User: The target is the immunity protein Imm2 from Pseudomonadota, or possibly one domain of it: MTEDRVTYGEIRAWFLGSYYSYCRGKLSDKSPWTEGESEVGYAYMELENSFDMPVEKLMLEVLTLVLSAGRSSKAVEKYHLDIISELLKEIDISSALAGLPSEEAAELRTDLKVLGLY
The starting nanobody, numbered sequentially along its chain, is: QVQLQESGGGLVQAGGSLRVSCAASGRTKYVKVTAWFRQAPGKEREFLAAMRVDDDTKYGDSVRGRFTISRDYAKNSVDLQLDGLRPEDTAVYYCAASSSIWLVTREKFYKYWGQGTQVTVSS

The two are predicted to dock like this:
């Protein structure tokens, strides 16, 4: 019995759940995007070892950069882009996108294009 | 794979200063954030300060203005200058390191730890 692959939408939901949890612990009324880098970092670090498949790890890395866009230092950006670069040596993006539901494939494709990676 | 060694602890009178140093060995290229924590008897570990490879820093609220984290490029160490010491600063001071780029304050996010150095502040 093969297990279903974790989708981009599921990774996004877990990420935002972690992010909101950290934001609520500090700021009861604020948007999850008002604290910037640290709350995104907490969510990322909570999830970074939760996924075994290279494509799942890629989705997490892409989401982290997209959600931190305009709020993170160049050191943070480079760190995640370097990880993505290594993952792309193992991943055929076209095959990975074909393995996702069509709406999630379109979302990931859009995010990859925003990052200049597709 | 990363070993951390603290040094510079000791006994000091209230109002005095100490400098603690953290030297890393092993696969140090993967260390992105170095942090200092402390633990007083019967208390949980408390975040003091962190420094990232780009020299960006973060400080704990209780020590802001009294403690200063810095990098010593000659020694390849990350140091914490402890000024205005009080008896309640008595604790074991720990160096910690993370391979993630994020400046986080919770101990669970630091994979590598030193054995600690004792700082004792007498009244």
């Amino acid at each position: 019995m093969t297990e279903d692959r974790v989708t981009y939408g599921e990774i996004r939901a877990w990420f935002l759940g972690s992010y909101y949890s950290y934001c609520r612990g500090k700021l009861s009324d604020k948007s999850p995007w008002t604290e910037g880098e640290s709350e995104v970092g907490y969510a990322y670090m909570e999830l970074e070892n939760s996924f075994d498949m290279p494509v799942e790890k890629l989705m997490l890395e892409v989401l982290t950069l997209v959600l931190s866009a305009g709020r993170s230092s160049k050191a943070v950006e480079k760190y995640h882009l370097d990880i993505i670069s290594e993952l792309l040596k193992e991943i055929d993006i076209s095959s990975a996108l074909a393995g996702l539901p069509s709406e999630e494939a379109a979302e990931l494709r859009t995010d990859l294009k925003v990052l200049g990676l597709y | 794979q990363v070993q951390l060694q603290e040094s510079g602890g000791g006994l000091v009178q209230a109002g005095g200063s100490l400098r603690v140093s953290c030297a890393a060995s092993g696969r140090t290229k993967y260390v992105k954030v170095t942090a200092w924590f402390r633990q007083a008897p019967g208390k949980e570990r408390e975040f003091l300060a962190a420094m990232r490879v780009d020299d960006d820093t973060k400080y704990g609220d209780s020590v802001r203005g009294r403690f200063t984290i810095s990098r010593d490029y000659a020694k390849n160490s990350v140091d914490l200058q402890l000024d205005g010491l009080r008896p309640e600063d008595t604790a074991v001071y720990y160096c910690a390191a993370s391979s993630s780029i994020w400046l986080v304050t919770r101990e669970k996010f630091y994979k590598y730890w030193g054995q600690g150095t004792q700082v004792t502040v007498s009244s």

Model: All structures and binding outcomes here are computational predictions, not measured results.

User: What do Ser99→Gly, Ser100→Leu and Val104→Ala do in the nanobody's CDR3?

Model: They are expected to hurt badly. Originally, Ser99 makes a backbone hydrogen bond to the target's Tyr79, Ser100 rests against its Met45, and Val104 against its Tyr42 and Met45. The variant has no reliable bound model. Glycine may loosen the loop and alanine covers less surface, but neither is tested alone.

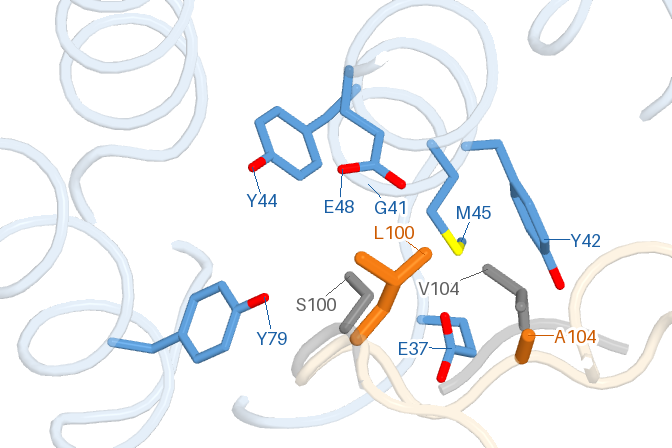
Ser100→Leu and Val104→Ala near target Tyr42, Met45 and Tyr79, with old side chains gray, new ones orange and target residues blue. Throughout, dashed lines are the polar contacts of just the one model drawn; only those that persist from model to model count as bonds in the text.

User: How about Arg52→Asp in CDR2, with Ser99→Arg and Leu103→Met?

Model: This ranks far worse, and the complex cannot be modelled with confidence. Arg52 normally forms a salt bridge with target Glu37 and a hydrogen bond with Ser73, while Leu103 only grazes Ser38. Aspartate would bring a negative charge toward Glu37, plausibly causing repulsion.

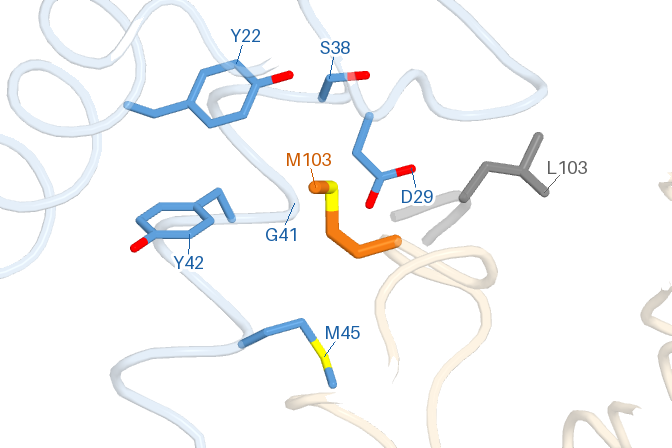
Leu103→Met with target Ser38, Gly41, Tyr42 and Met45.

User: And Arg52→Tyr, Ser98→Thr and Ser100→Gly?

Model: The calculation strongly disfavors them, giving no dependable placement. Tyrosine cannot reproduce the salt bridge to target Glu37, and glycine removes the side chain at a position touching Met45. Ser98 only brushes that methionine. The cost cannot be divided among the changes.

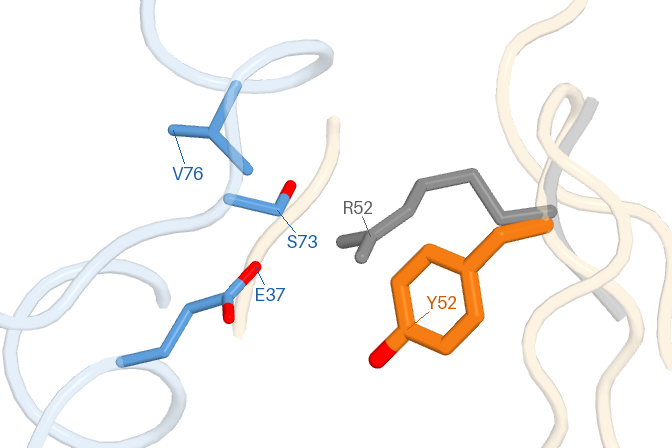
Arg52→Tyr overlaid on the earlier design's pose, near target Glu37, Ser73 and Val76.

User: What happens with Ile101→Tyr and Phe109→Ile in CDR3?

Model: The design ranks much worse, with its binding position uncertain. Ile101 lies against the target's helical Ala75, Val76 and Tyr79, and Phe109 covers Tyr42, Met45 and Glu46 on another helix. Tyrosine may crowd the first patch, while isoleucine lacks a flat ring for the second.

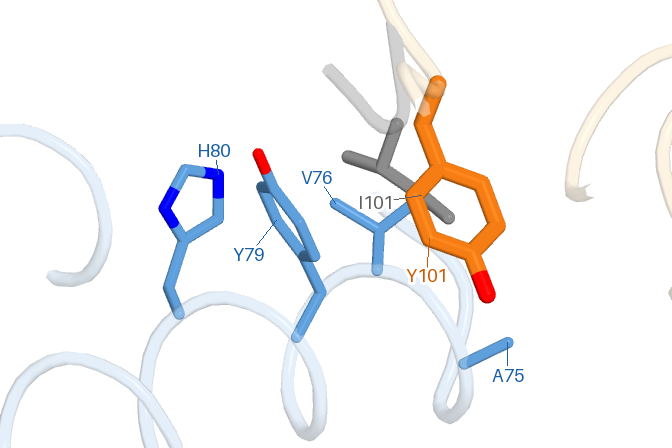
Ile101→Tyr beside target Ala75, Val76, Tyr79 and His80.

User: What about Ser99→Arg with Leu103→Gly?

Model: The pair is expected to hurt. Arg99 keeps the hydrogen bond to target Tyr79, which uses the backbone, and Gly103 skims Trp33 where leucine skimmed Ser38. Binder Arg52 and Asp56 gain contact with Trp33, and binder Trp102 with Tyr44, but Arg52 loses its bond to Ser73. These mixed shifts do not clearly explain the decline.

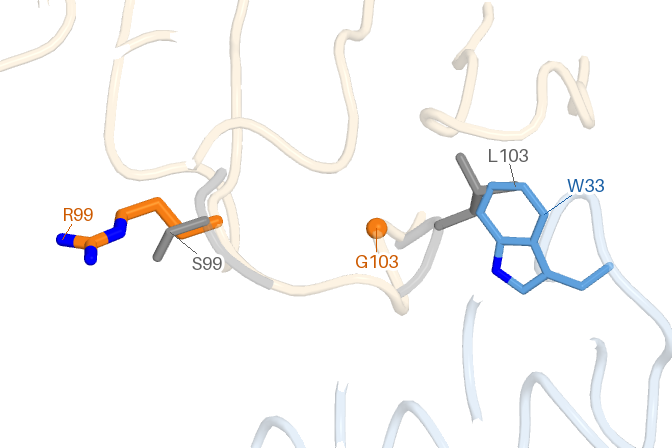
Ser99→Arg and Leu103→Gly with target Trp33.

User: Suppose Lys32→Arg in CDR1 comes with Thr105→Arg and Phe109→Arg in CDR3?

Model: That is heavily disfavored, and no credible complex emerges. In the starting design, Lys32 leans on target Tyr79 and Thr105 hydrogen-bonds to Tyr42, including through the backbone. Long, charged arginines may be poor substitutes for that compact threonine and for the ring covering Tyr42 and Met45.

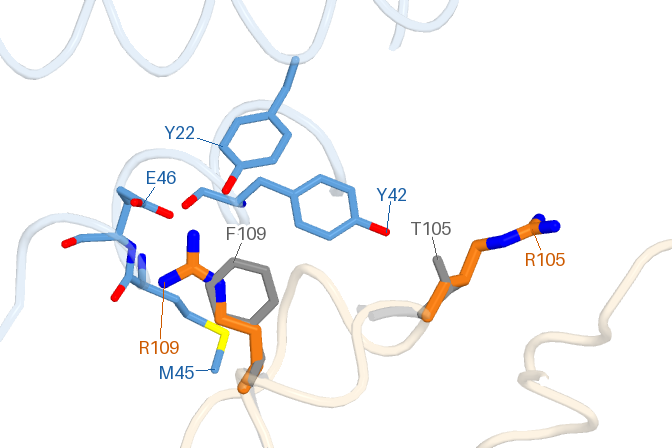
Phe109→Arg and Thr105→Arg superimposed on the earlier pose, with target Tyr22, Tyr42, Met45 and Glu46.

User: How do Ser99→Glu and Phe109→Ser fare?

Model: They rank far worse, leaving the bound arrangement unresolved. Glutamate adds a charge where the binder's backbone meets target Tyr79. Serine is too small and polar to replace phenylalanine over Tyr42 and Met45, a likely cost, though not an isolated one.

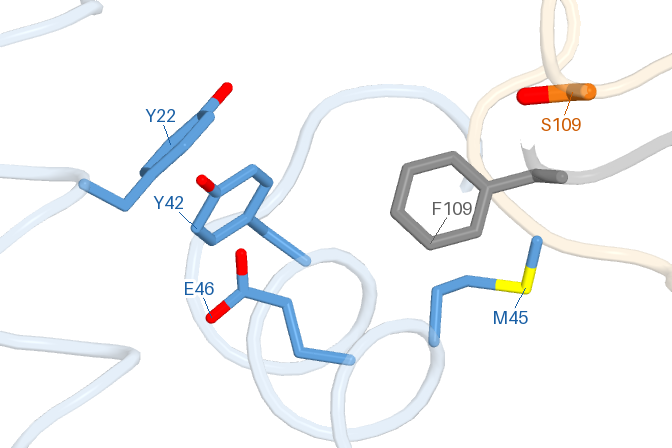
Phe109→Ser opposite target Tyr22, Tyr42, Met45 and Glu46.

User: What is the effect of Trp102→Asn and Val104→Arg?

Model: They are expected to hurt severely, and the nanobody finds no convincing position. Its Trp102 nestles among target Glu37, Val40, Gly41, Met45, Val76 and His80, also hydrogen-bonding to that histidine. Asparagine would probably leave much of this space empty, while Arg104 would bring charge to the largely nonpolar Tyr42 and Met45 surface.

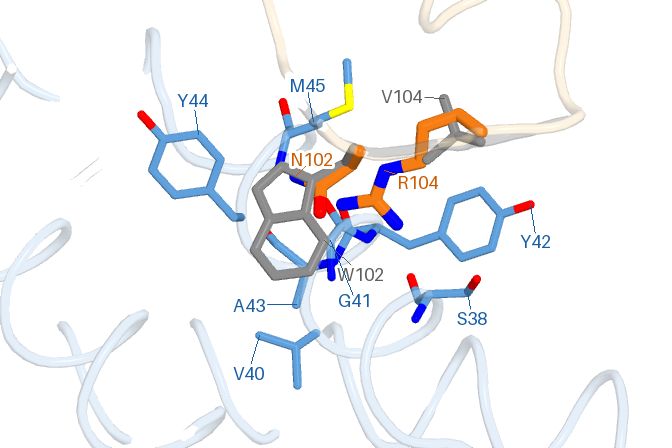
Trp102→Asn and Val104→Arg placed on the earlier pose, around target Val40, Gly41, Tyr42 and Met45.

User: And Asp54→His in CDR2 with Thr105→Val?

Model: This design ranks worse. Asp54 touches target Ala75, whereas histidine makes no lasting contact. Valine resembles threonine without its hydroxyl, and the hydrogen bonds to Tyr42 give way to faint contact with Gly36 and Tyr42. Binder Lys58 also loses its bond to Ser38, and Ile101 its contact with Ala75, so the cost may be distributed.

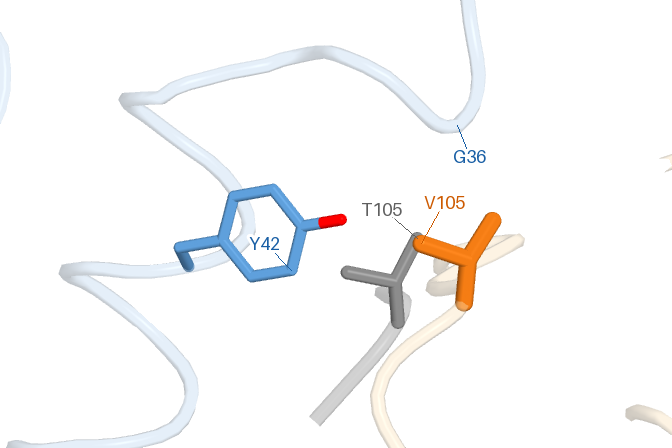
Thr105→Val near target Gly36 and Tyr42.

User: What do Leu103→Phe and Val104→Thr give?

Model: The calculation favors them, and this becomes the current lead. Phe103 lightly touches target Glu37 and Met45 in place of Ser38. Thr104, similar in shape to valine, stays against Met45 but eases off Tyr42, and binder Trp102 gains Tyr44. However, hydrogen bonds vanish between Lys58 and target Ser38, and between Thr105 and target Tyr42. Better seating of the tryptophan might contribute, but the contacts leave the gain largely unexplained.

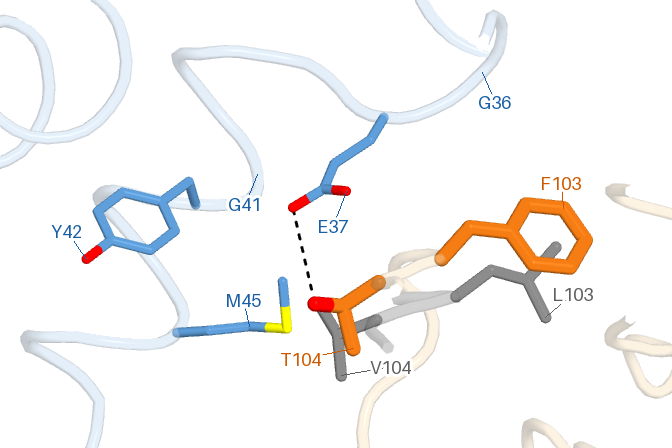
Val104→Thr and Leu103→Phe with target Glu37, Gly41, Tyr42 and Met45.

User: From that lead, what about Arg52→Leu, Thr104→Ala and Phe109→Ser?

Model: The result ranks far below it, without a trustworthy bound structure. Leucine cannot keep Arg52's hydrogen bond to target Ser73, and the other changes both shrink side chains lying on Met45. Uncovering that methionine could be the problem.

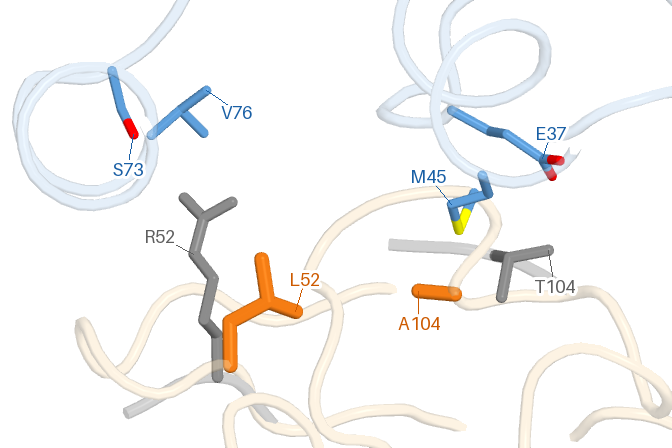
Arg52→Leu and Thr104→Ala laid over the earlier pose, with target Glu37, Met45, Ser73 and Val76.

User: How about Val33→Ala in CDR1, with Trp102→Phe and Thr105→Pro?

Model: These are strongly disfavored, and the modelled placement is unreliable. In the lead, Val33 has no consistent target contact and Thr105 just reaches target Trp33. Trp102 fills the space lined by Val40, Gly41, Tyr44, Met45, Thr64, Val76 and His80. Phenylalanine is smaller and cannot hydrogen-bond to His80, although proline could also distort CDR3.

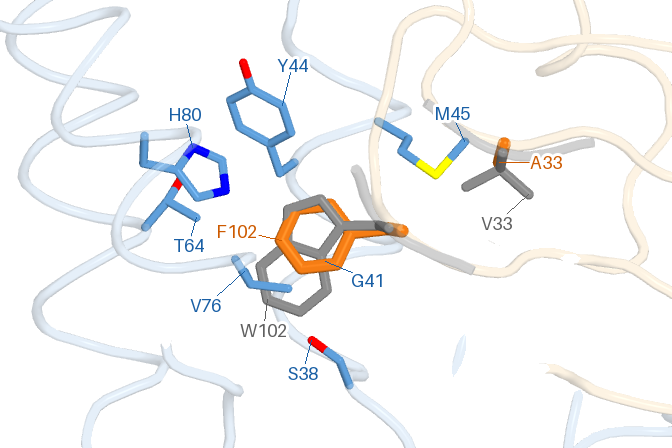
Trp102→Phe and Val33→Ala with target Gly41, Tyr44, Met45, Val76 and His80.

User: What comes of Ile101→Ala and Arg106→Leu in CDR3?

Model: They are expected to help, and both enter the current lead. Ala101 keeps target Val76 and Tyr79 while releasing Ala75, which binder Arg52 now touches. Leu106 settles against Tyr42, where arginine only grazed Tyr22 and Tyr42. Binder Thr104 gains a hydrogen bond to Tyr42, Trp102 trades Tyr44 for Ser68, and Ser99 loses its backbone bond to Tyr79. The smaller alanine may let the loop reseat, but the credit belongs to the pair.

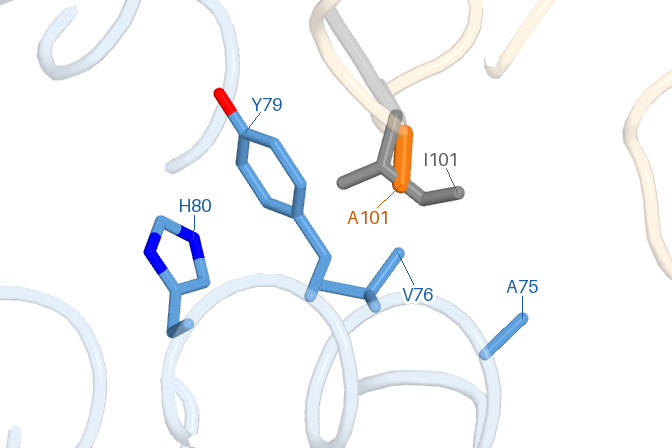
Ile101→Ala facing target Ala75, Val76, Tyr79 and His80.

User: And Asp54→Asn and Tyr59→Phe in CDR2, together with Phe109→Leu?

Model: This ranks much worse than the current lead, with no well-defined complex. Asn54 removes a charge beside target Ala75, and Tyr59 has no regular target contact to lose. Leucine keeps position 109 hydrophobic but takes the ring away from Tyr42, Met45 and Glu46. Given the earlier replacements there, the ring's shape may matter.

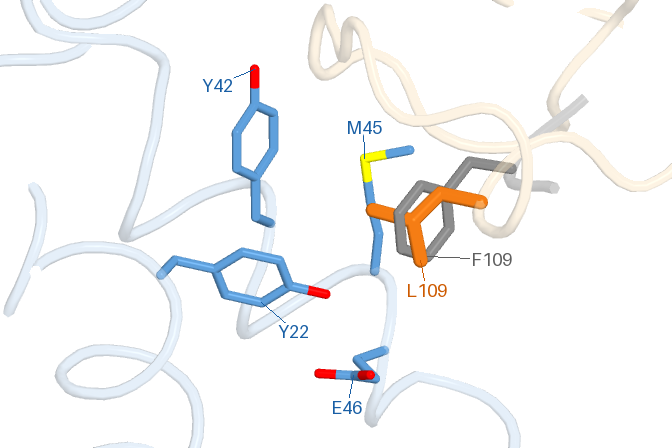
Phe109→Leu next to target Tyr22, Tyr42, Met45 and Glu46.

User: What about Arg52→Leu, Leu106→Arg and Lys108→Arg?

Model: The combination is favored and becomes the current lead. Leu52 gives up target Ser73 and Ala75 without a steady replacement. The restored Arg106 lies against both Tyr22 and Tyr42. In CDR3, Arg108 keeps lysine's salt bridge to Glu46 and adds a hydrogen bond to Tyr22, which its broad guanidinium group may make possible.

Elsewhere, binder Lys58 meets target Glu35, Ser99 regains its bond to Tyr79, and Trp102 recovers Tyr44 while packing less against His80. Binder Thr105 loses a backbone bond to Tyr42. The gains around Tyr22 may outweigh the losses, though no change is isolated.

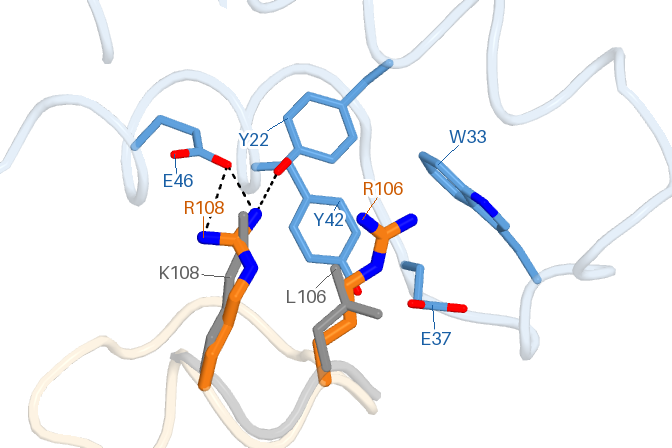
Leu106→Arg and Lys108→Arg with target Tyr22, Tyr42 and Glu46.

User: Which design is best overall?

Model: That lead ranks far better than the start and has a confidently predicted interface. It carries Arg52→Leu, Ile101→Ala, Leu103→Phe, Val104→Thr and Lys108→Arg.

Its sequence is: QVQLQESGGGLVQAGGSLRVSCAASGRTKYVKVTAWFRQAPGKEREFLAAMLVDDDTKYGDSVRGRFTISRDYAKNSVDLQLDGLRPEDTAVYYCAASSSAWFTTRERFYKYWGQGTQVTVSS

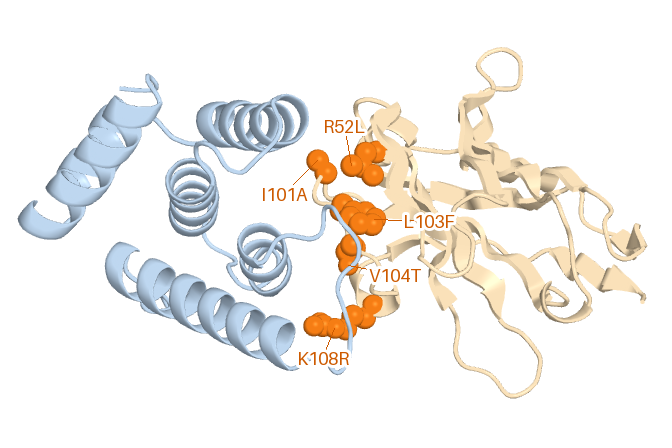
The whole final complex, with the target pale blue, the binder pale orange and side chains that differ from the start as orange spheres.

User: What does this target want from a binder?

Model: The predictions favor an interface carried mainly by CDR3. Binder position 102 suits tryptophan, lying among target Val40, Gly41, Tyr44, Met45 and Val76 and hydrogen-bonding to His80. Position 109 suits phenylalanine over Tyr42, Met45 and Glu46.

Around these, the favored design has small residues: Ser99 bonding through its backbone to target Tyr79, Ser100 on Met45, Ala101 against Val76 and Tyr79, and Thr104 offering a hydrogen bond to Tyr42. Binder Phe103 and Thr105 meet the target loop around Thr34 and Glu37. Arginines at 106 and 108 engage target Tyr22, Tyr42 and Glu46, while Lys58 pairs with Glu35. Position 52 can do without arginine.

The calculations argue against replacing binder Trp102 or Phe109, enlarging 101 to tyrosine, putting glycine at 99, 100 or 103, or using alanine or arginine at 104. Each of those comes with other changes, so these cautions remain inferences.